The target is a rhodanese-like domain-containing protein from a Gammaproteobacteria bacterium: MTSRLNAYWPRLAGLFLLGVIGFAAHAGEEGESPPSVEGATTIDIPEAQRLHAAGVKFIDVRNPRLFARRHVPGAIHLNLTDDFNLANLSATVGKDEPFVIYCSGITCSRSSDAAAWAVEWGFSQVKYFREGMAGWRDAGLPMVTSDD

The starting binder is an antibody Fv, with heavy and light variable domains: VH: QVQLVQSGAEVKKPGSSVKVSCKASGGTFSNYVVGWVRQAPGQGLEWVGSVTVIISLANYARKFQGRVTITADKSSNIAYMELTSLRFEDTAVYYCARNGDEISYLNPSTFSRALDVWGQGTTVTVSS VL: QSALTQPPSASGSPGQSVTISCTGTYNDDDDDNYVSWYQQHAGKVPKLMIFEVSKRPSGVPDRFSGSKSGNTASLTVSGLQAEDEADYYCSSSRGLSLRLVFGGGTKLTVL

The two are predicted to dock like this:
Amino acid sequence: MTSRLNAYWPRLAGLFLLGVIGFAAHAGEEGESPPSVEGATTIDIPEAQRLHAAGVKFIDVRNPRLFARRHVPGAIHLNLTDDFNLANLSATVGKDEPFVIYCSGITCSRSSDAAAWAVEWGFSQVKYFREGMAGWRDAGLPMVTSDD
Amino acid sequence: QVQLVQSGAEVKKPGSSVKVSCKASGGTFSNYVVGWVRQAPGQGLEWVGSVTVIISLANYARKFQGRVTITADKSSNIAYMELTSLRFEDTAVYYCARNGDEISYLNPSTFSRALDVWGQGTTVTVSS
Amino acid sequence: QSALTQPPSASGSPGQSVTISCTGTYNDDDDDNYVSWYQQHAGKVPKLMIFEVSKRPSGVPDRFSGSKSGNTASLTVSGLQAEDEADYYCSSSRGLSLRLVFGGGTKLTVL
């Protein structure tokens, strides 16, 4: 991928105000991850659950403290800031193998960044699970936790 | 030594566009992460966006999405920021700046995430 | 973008120490190690003084120090000198992409 990756889709809802408020709804989306990543597929919680049940690999890109506290069962930890690289991802999944990238939820930009790099490295079946660990937990899905 | 030299001042009308250039010398430009920061008169620093030159991956502050495009031309060692649909509040000095270390295509997971080399700034004035 | 809160001004006399605070909205996913401080003299371009919370670039005197406790980072200028009079900005970064948030700035006055 040689084009600019702009996974962050701004809402075009212009308000009476100028600037950022004029293009976004009043509250804005400060802290929200992009709704999509070019070249990746955004998946919701039902699809994430289906893929997990089918044995599709989940890549957790959160920091080690959050991973240790709780994570998706069987998730492979590739901390974005030290372990997430072409060599490690390639050792984990094939270039045409579907896999899910997630982080904490809609306020976490780690998973969109990781998905963008995976697409750029030529991985063709990147599933961007934007709702992440928070969505998984709130749906009552099984987790590995530090209290187990 | 790494230097960033920006294009000259621009005076623009509301509704028009401006494209600011940032020419790098020294280092390996393809490994740069170039950030764009603006400062309106009497105001603080505001991040506009950045480009990871190796992969042409741009990220933008939410308030500028839809109006800003940040690119890099590896053959000329120039990064660009284009801002469209200019408004009076876009009047500012626009800086380009480089992340403190060079990023690796194979291993982008570590870098300083701080702007250590700054261009001289480009004043953009939006007036009717 | 998350806001970083700085006091709008700070002051001290030559030889004293001054500490400028930078408080951000808590976000569990952020890597707290990527706080930076910039100095900007009037009419000049910003200069990086501190990165990764407490590290100094080559050429920055050791009387400039940074620290962090919880959700608050601090820049301390000890042995205050007249040339330290400037605006100071904190910033933080997120993810692999260079995504920065700046504080509103603190005007440091040397009395």

Residues are numbered sequentially along each chain, not by an antibody scheme. The target site includes a helix bearing Asp113, Ala116, Trp117, Glu120 and Trp121, and the neighbouring stretch from Leu80 to Leu86. Everything said here about structure and binding comes from computational prediction, not measurement. Each step is compared with the baseline, the best design so far.

The first step is heavy-chain L57Y in CDR-H2, where leucine only grazes target Ala116. With L57Y, the binder likely ranks above the starting design, and it becomes the baseline. The tyrosine hydrogen-bonds to target Asp113 and rests against that residue and Ala116. These added contacts probably help in this background.

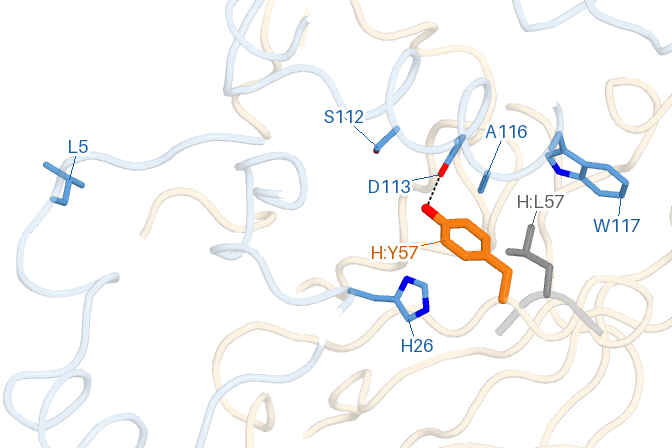
Heavy-chain L57Y, with the old side chain gray, the new one orange, and target residues including Asp113 and Ala116 blue. Here and below, any dashes link polar atoms that lie close in one sampled model; the text counts only contacts that most of the models share.

Step two combines heavy-chain Y57Q, I103D and R113S. Tyr57 holds the contacts just described, while in CDR-H3 Ile103 lies against target Trp117 and Arg113 brushes target Thr81. The modelled variant is seemingly a far weaker binder and is dropped. Gln57 only skims the helix, and the other two lose steady contact. Placing a charge beside the tryptophan may be costly, but the three effects cannot be separated.

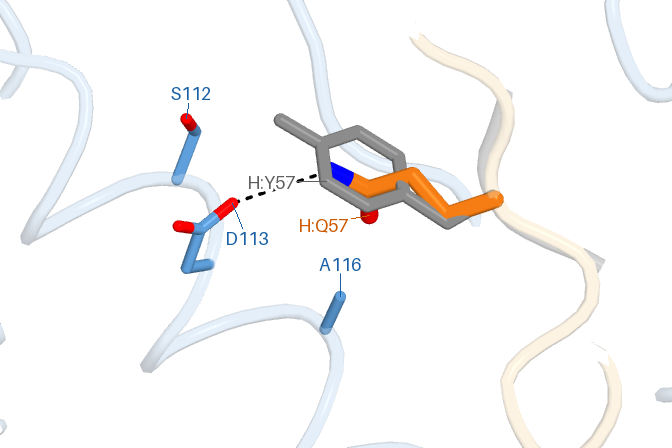
Heavy-chain Y57Q near target Ser112, Asp113 and Ala116, with the old binder overlaid on the new pose.

Step three, heavy-chain I55R, replaces a CDR-H2 isoleucine that sits against target Trp117 and Glu120. The binder is predicted to grip far more loosely, so isoleucine stays. Arginine touches the same residues, but the pose shifts and heavy-chain Tyr57 loses its hold on target Asp113 and Ala116. The longer side chain probably fits only by displacing its neighbours.

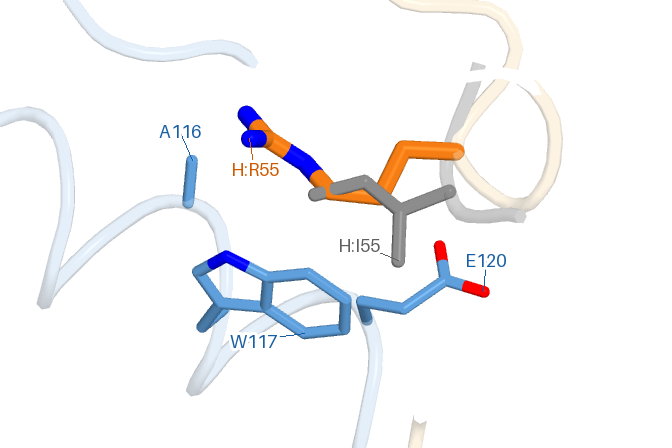
Heavy-chain I55R beside target Ala116, Trp117 and Glu120.

Step four makes heavy-chain Y57R, I103L and S104Q. Tyr57 engages target Asp113 and Ala116, while Ile103 meets target Trp117 and Ser104 just reaches it. The computed interaction weakens, and the baseline stands. Arg57 forms a salt bridge with target Asp113 and a hydrogen bond to Ser112, Leu103 keeps the tryptophan contact, and Gln104 has no lasting partner. The contacts do not reveal which substitution is responsible.

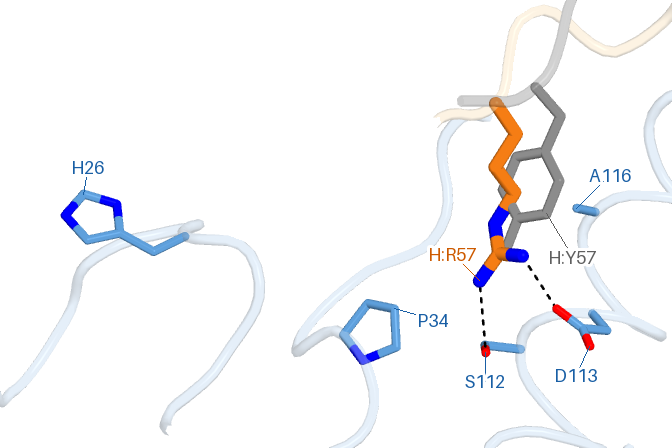
Heavy-chain Y57R with target Ser112, Asp113 and Ala116.

Step five is light-chain R94T in CDR-L3, where arginine hydrogen-bonds to the backbone of target Thr107. Next to the baseline, the variant is predicted to bind about equally well, and it is not adopted. Threonine gives up that bond and only grazes target Ser109. Perhaps the bond contributes little, or a regained contact between light-chain Asp28 and target Leu66 compensates.

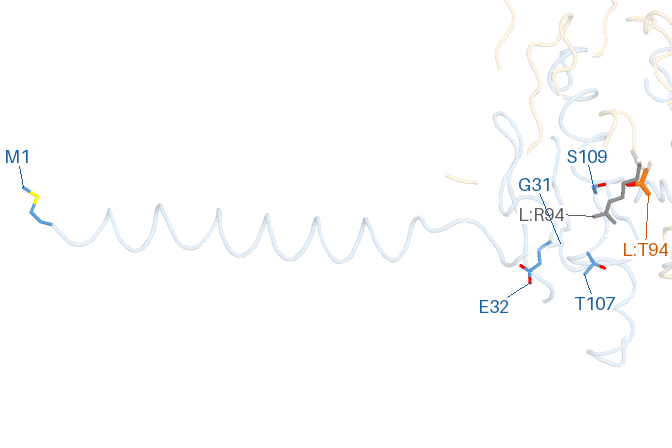
Light-chain R94T near target Thr107 and Ser109.

Step six, light-chain G95L, replaces a glycine in marginal contact with target Leu80 and Asp113. With G95L, the binder likely ranks below the baseline, so glycine remains. Leucine reaches target Ser109 and Arg110, but light-chain Arg99 loses its hydrogen bond to Ser109 and its salt bridge with Asp113. The added bulk appears to displace a more useful polar contact.

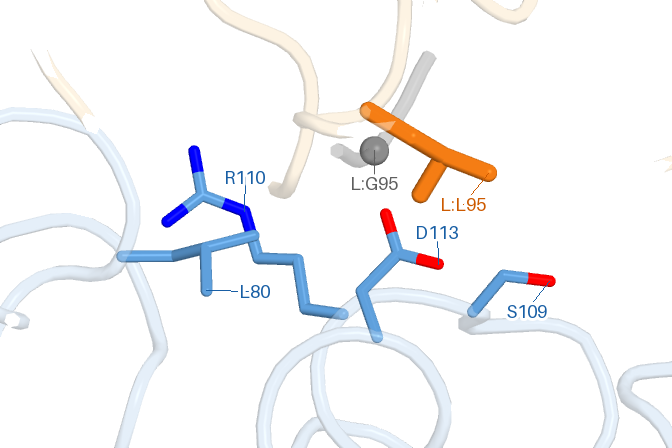
Light-chain G95L among target Leu80, Ser109, Arg110 and Asp113.

Step seven joins heavy-chain N107V and P108V with light-chain D29Y. Asn107 touches target Asn85, and Pro108 lies against target Trp117 and Trp121. Asp29, in CDR-L1, hydrogen-bonds to target Ser104 and Arg110 and touches Leu66 and Cys108. The variant models as a much weaker binder and is discarded. Val108 still meets both tryptophans, but Val107 disengages and Tyr29 merely leans on Ser104. The lost hydrogen bonds may contribute, although no substitution is tested alone.

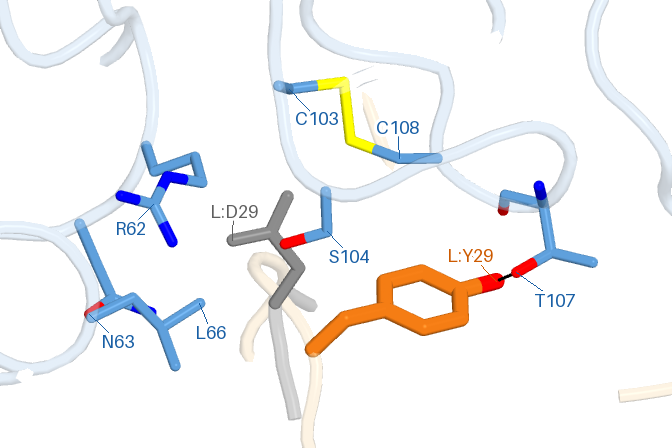
Light-chain D29Y near target Asn63, Leu66, Ser104 and Cys108.

Step eight, heavy-chain Y57I, exchanges the ring that contacts target Asp113 and Ala116 for a branched aliphatic group. The binder is expected to grip more loosely, and tyrosine is retained. Isoleucine only brushes Ala116, as the original leucine did. The likely cost is losing the tyrosine's contacts with nothing gained elsewhere.

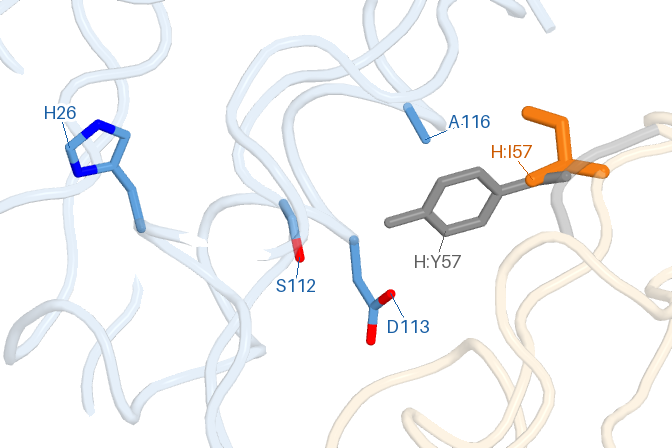
Heavy-chain Y57I beside target Ser112, Asp113 and Ala116.

Step nine combines heavy-chain F29L and L106D with light-chain L100M. Of the old residues, only Leu106 has a steady contact, a backbone-to-backbone hydrogen bond with target Leu86. The predicted interaction strengthens, and all three enter the baseline. Asp106 keeps that bond and also settles against Leu86, while heavy-chain Tyr57 gains a bond to the backbone of target Asp113. Closer seating may explain the gain, though Leu29 and Met100, still without steady contacts, could act indirectly.

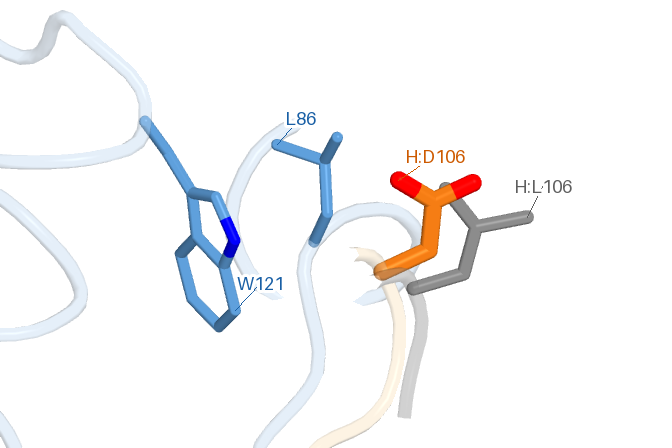
Heavy-chain L106D with target Leu86 and Trp121.

Step ten is light-chain L96G. This leucine nestles against target Leu80, Asp113 and Trp117, and its backbone hydrogen-bonds to Asp113. Next to the baseline, the variant is predicted to bind worse and is set aside. The binder adopts a different pose, in which glycine just reaches target Ser109. The leucine probably anchors CDR-L3 by fitting this largely hydrophobic patch.

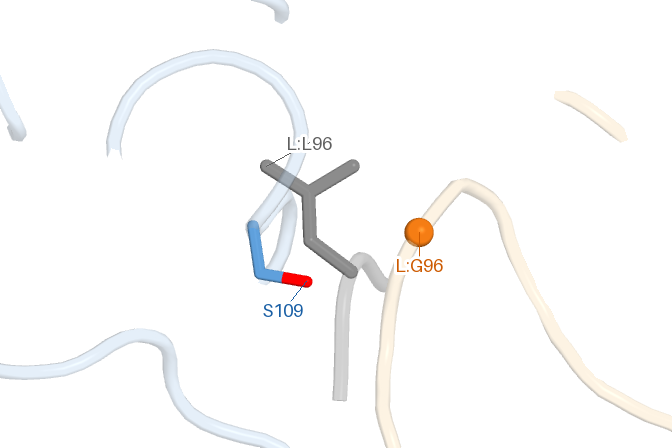
Light-chain L96G near target Ser109, with the old binder overlaid on the new pose.

Step eleven pairs heavy-chain Y57V and F111Y. Tyr57 now hydrogen-bonds to target Ser112 and Asp113 and touches Ala116, whereas Phe111 has no consistent target contact. With both substitutions, the binder likely ranks above the baseline and replaces it. Val57 only grazes Ala116 and Tyr111 finds no steady partner, so their own contacts do not explain the gain. The pair may reseat the loops, since heavy-chain Ile54 now meets target Glu120, although heavy-chain Ile55 leaves Ala116.

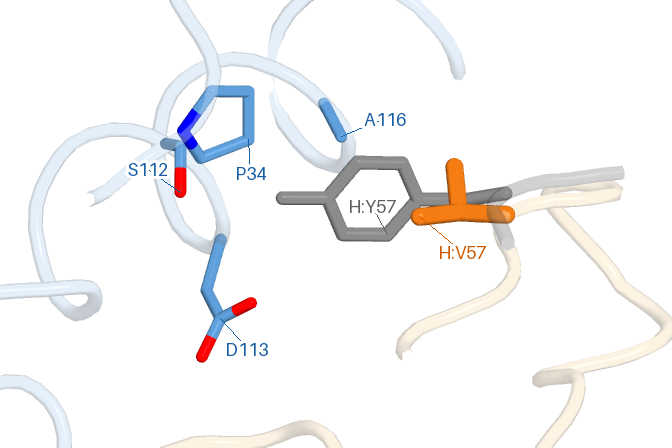
Heavy-chain Y57V near target Ser112, Asp113 and Ala116.

Step twelve, heavy-chain P108F, replaces the proline lying against target Trp117 and Trp121. In the modelled complex, the variant is seemingly a far weaker binder, and proline stays. Phenylalanine keeps both contacts and adds packing and a backbone hydrogen bond with target Thr81. However, target Glu120 loses its contact with heavy-chain Ile54 and its hydrogen bonds to heavy-chain Tyr105. Proline's compact, rigid ring probably holds CDR-H3 in a shape that supports those interactions.

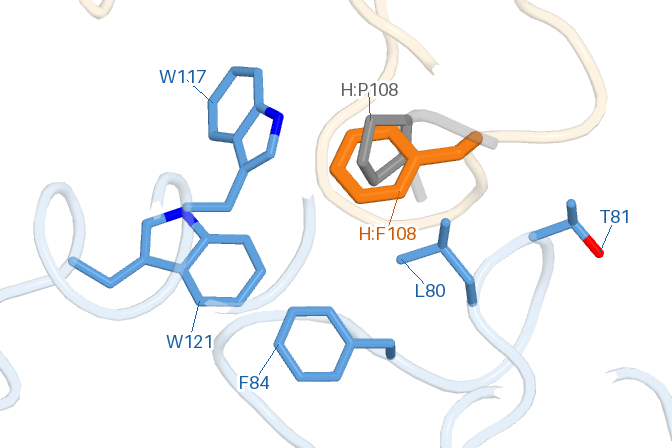
Heavy-chain P108F near target Thr81, Trp117 and Trp121, with the old binder overlaid on the new pose.

Step thirteen is heavy-chain Y105E. The tyrosine rests on target Glu120 and Trp121 and hydrogen-bonds to both. The binder is predicted to hold the target more loosely, so the baseline is unchanged. Glutamate preserves only the backbone bond to Trp121. Loss of the ring is a likely cause, perhaps compounded by charge repulsion from Glu120.

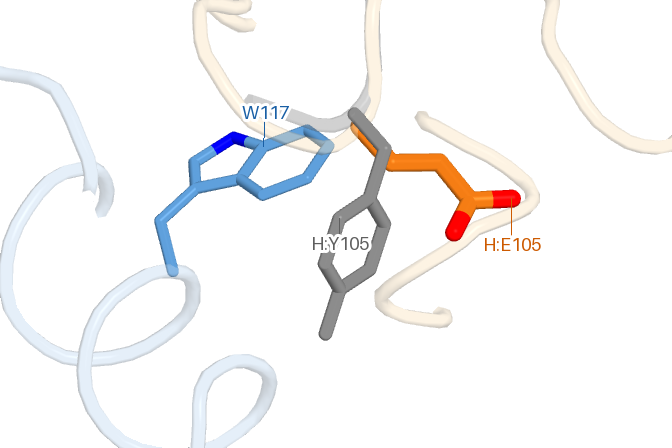
Heavy-chain Y105E and target Trp117, with the old binder overlaid on the new pose.

Step fourteen, light-chain L96Y, returns to the leucine against target Leu80, Asp113 and Trp117. The computed interaction weakens, and leucine is kept. Tyrosine retains those contacts and adds hydrogen bonds to the target backbone at Leu80 and Phe84, while heavy-chain Arg62 leaves target Glu30. The local contacts do not account for the result; the larger, more polar ring may fit less comfortably.

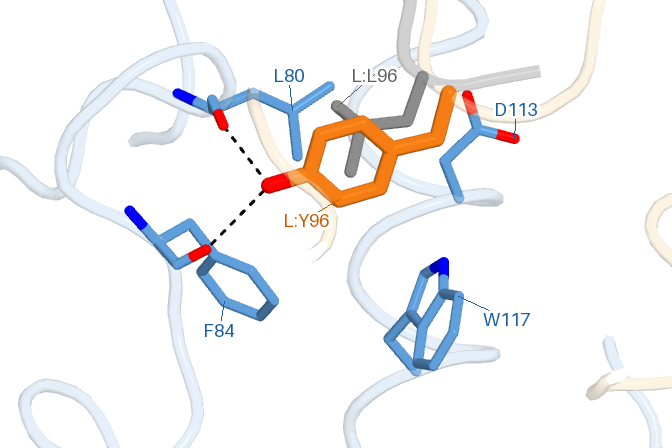
Light-chain L96Y among target Leu80, Phe84, Asp113 and Trp117.

Step fifteen combines heavy-chain I55F and V57A with light-chain S97R. Ile55 touches target Trp117 and Glu120, Val57 skims target Ala116, and Ser97 hydrogen-bonds to target Asp113. The variant is predicted to bind far worse than the baseline and is dropped. Phe55 keeps its partners, Ala57 loses contact, and Arg97 forms a salt bridge with Asp113. Meanwhile heavy-chain Ile54 leaves the helix and heavy-chain Tyr105 loses a bond to Glu120. Crowding at position 55 would echo I55R, but that cause is not isolated.

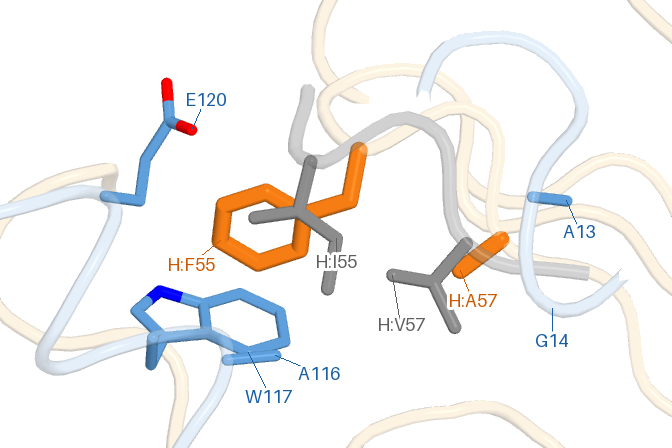
Heavy-chain I55F and V57A beside target Ala116, Trp117 and Glu120.

The best design comes from step eleven and is predicted to bind far better than the start. It carries heavy-chain F29L, L57V, L106D and F111Y, and light-chain L100M: VH: QVQLVQSGAEVKKPGSSVKVSCKASGGTLSNYVVGWVRQAPGQGLEWVGSVTVIISVANYARKFQGRVTITADKSSNIAYMELTSLRFEDTAVYYCARNGDEISYDNPSTYSRALDVWGQGTTVTVSS VL: QSALTQPPSASGSPGQSVTISCTGTYNDDDDDNYVSWYQQHAGKVPKLMIFEVSKRPSGVPDRFSGSKSGNTASLTVSGLQAEDEADYYCSSSRGLSLRMVFGGGTKLTVL

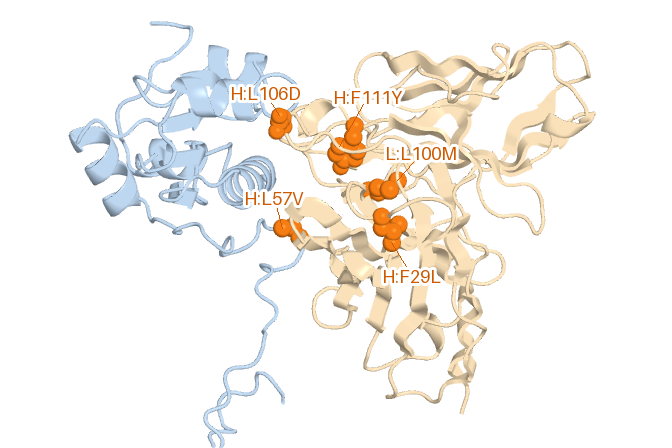
The final complex, with the target pale blue, the binder pale orange, and side chains that differ from the start as orange spheres.

Against this target, the predictions favor closely fitting nonpolar side chains around its Trp117 and Trp121: isoleucines at heavy-chain 54, 55 and 103, proline at heavy-chain 108, and leucine at light-chain 96. They also favor heavy-chain Tyr105 against target Glu120, with heavy-chain Asp106 bonded through its backbone to target Leu86. Light-chain Ser97 and Arg99 supply polar partners for target Asp113, and light-chain Gly95 appears to leave Arg99 room. Heavy-chain 57 depends on context: tyrosine outranks leucine and isoleucine, yet valine together with heavy-chain Tyr111 ranks higher still.

The predictions disfavor arginine at heavy-chain 55, phenylalanine at heavy-chain 108, an acid at heavy-chain 105, bulk at light-chain 95, and either glycine or tyrosine at light-chain 96. A new hydrogen bond or salt bridge does not by itself improve predicted binding, particularly when established contacts are lost elsewhere.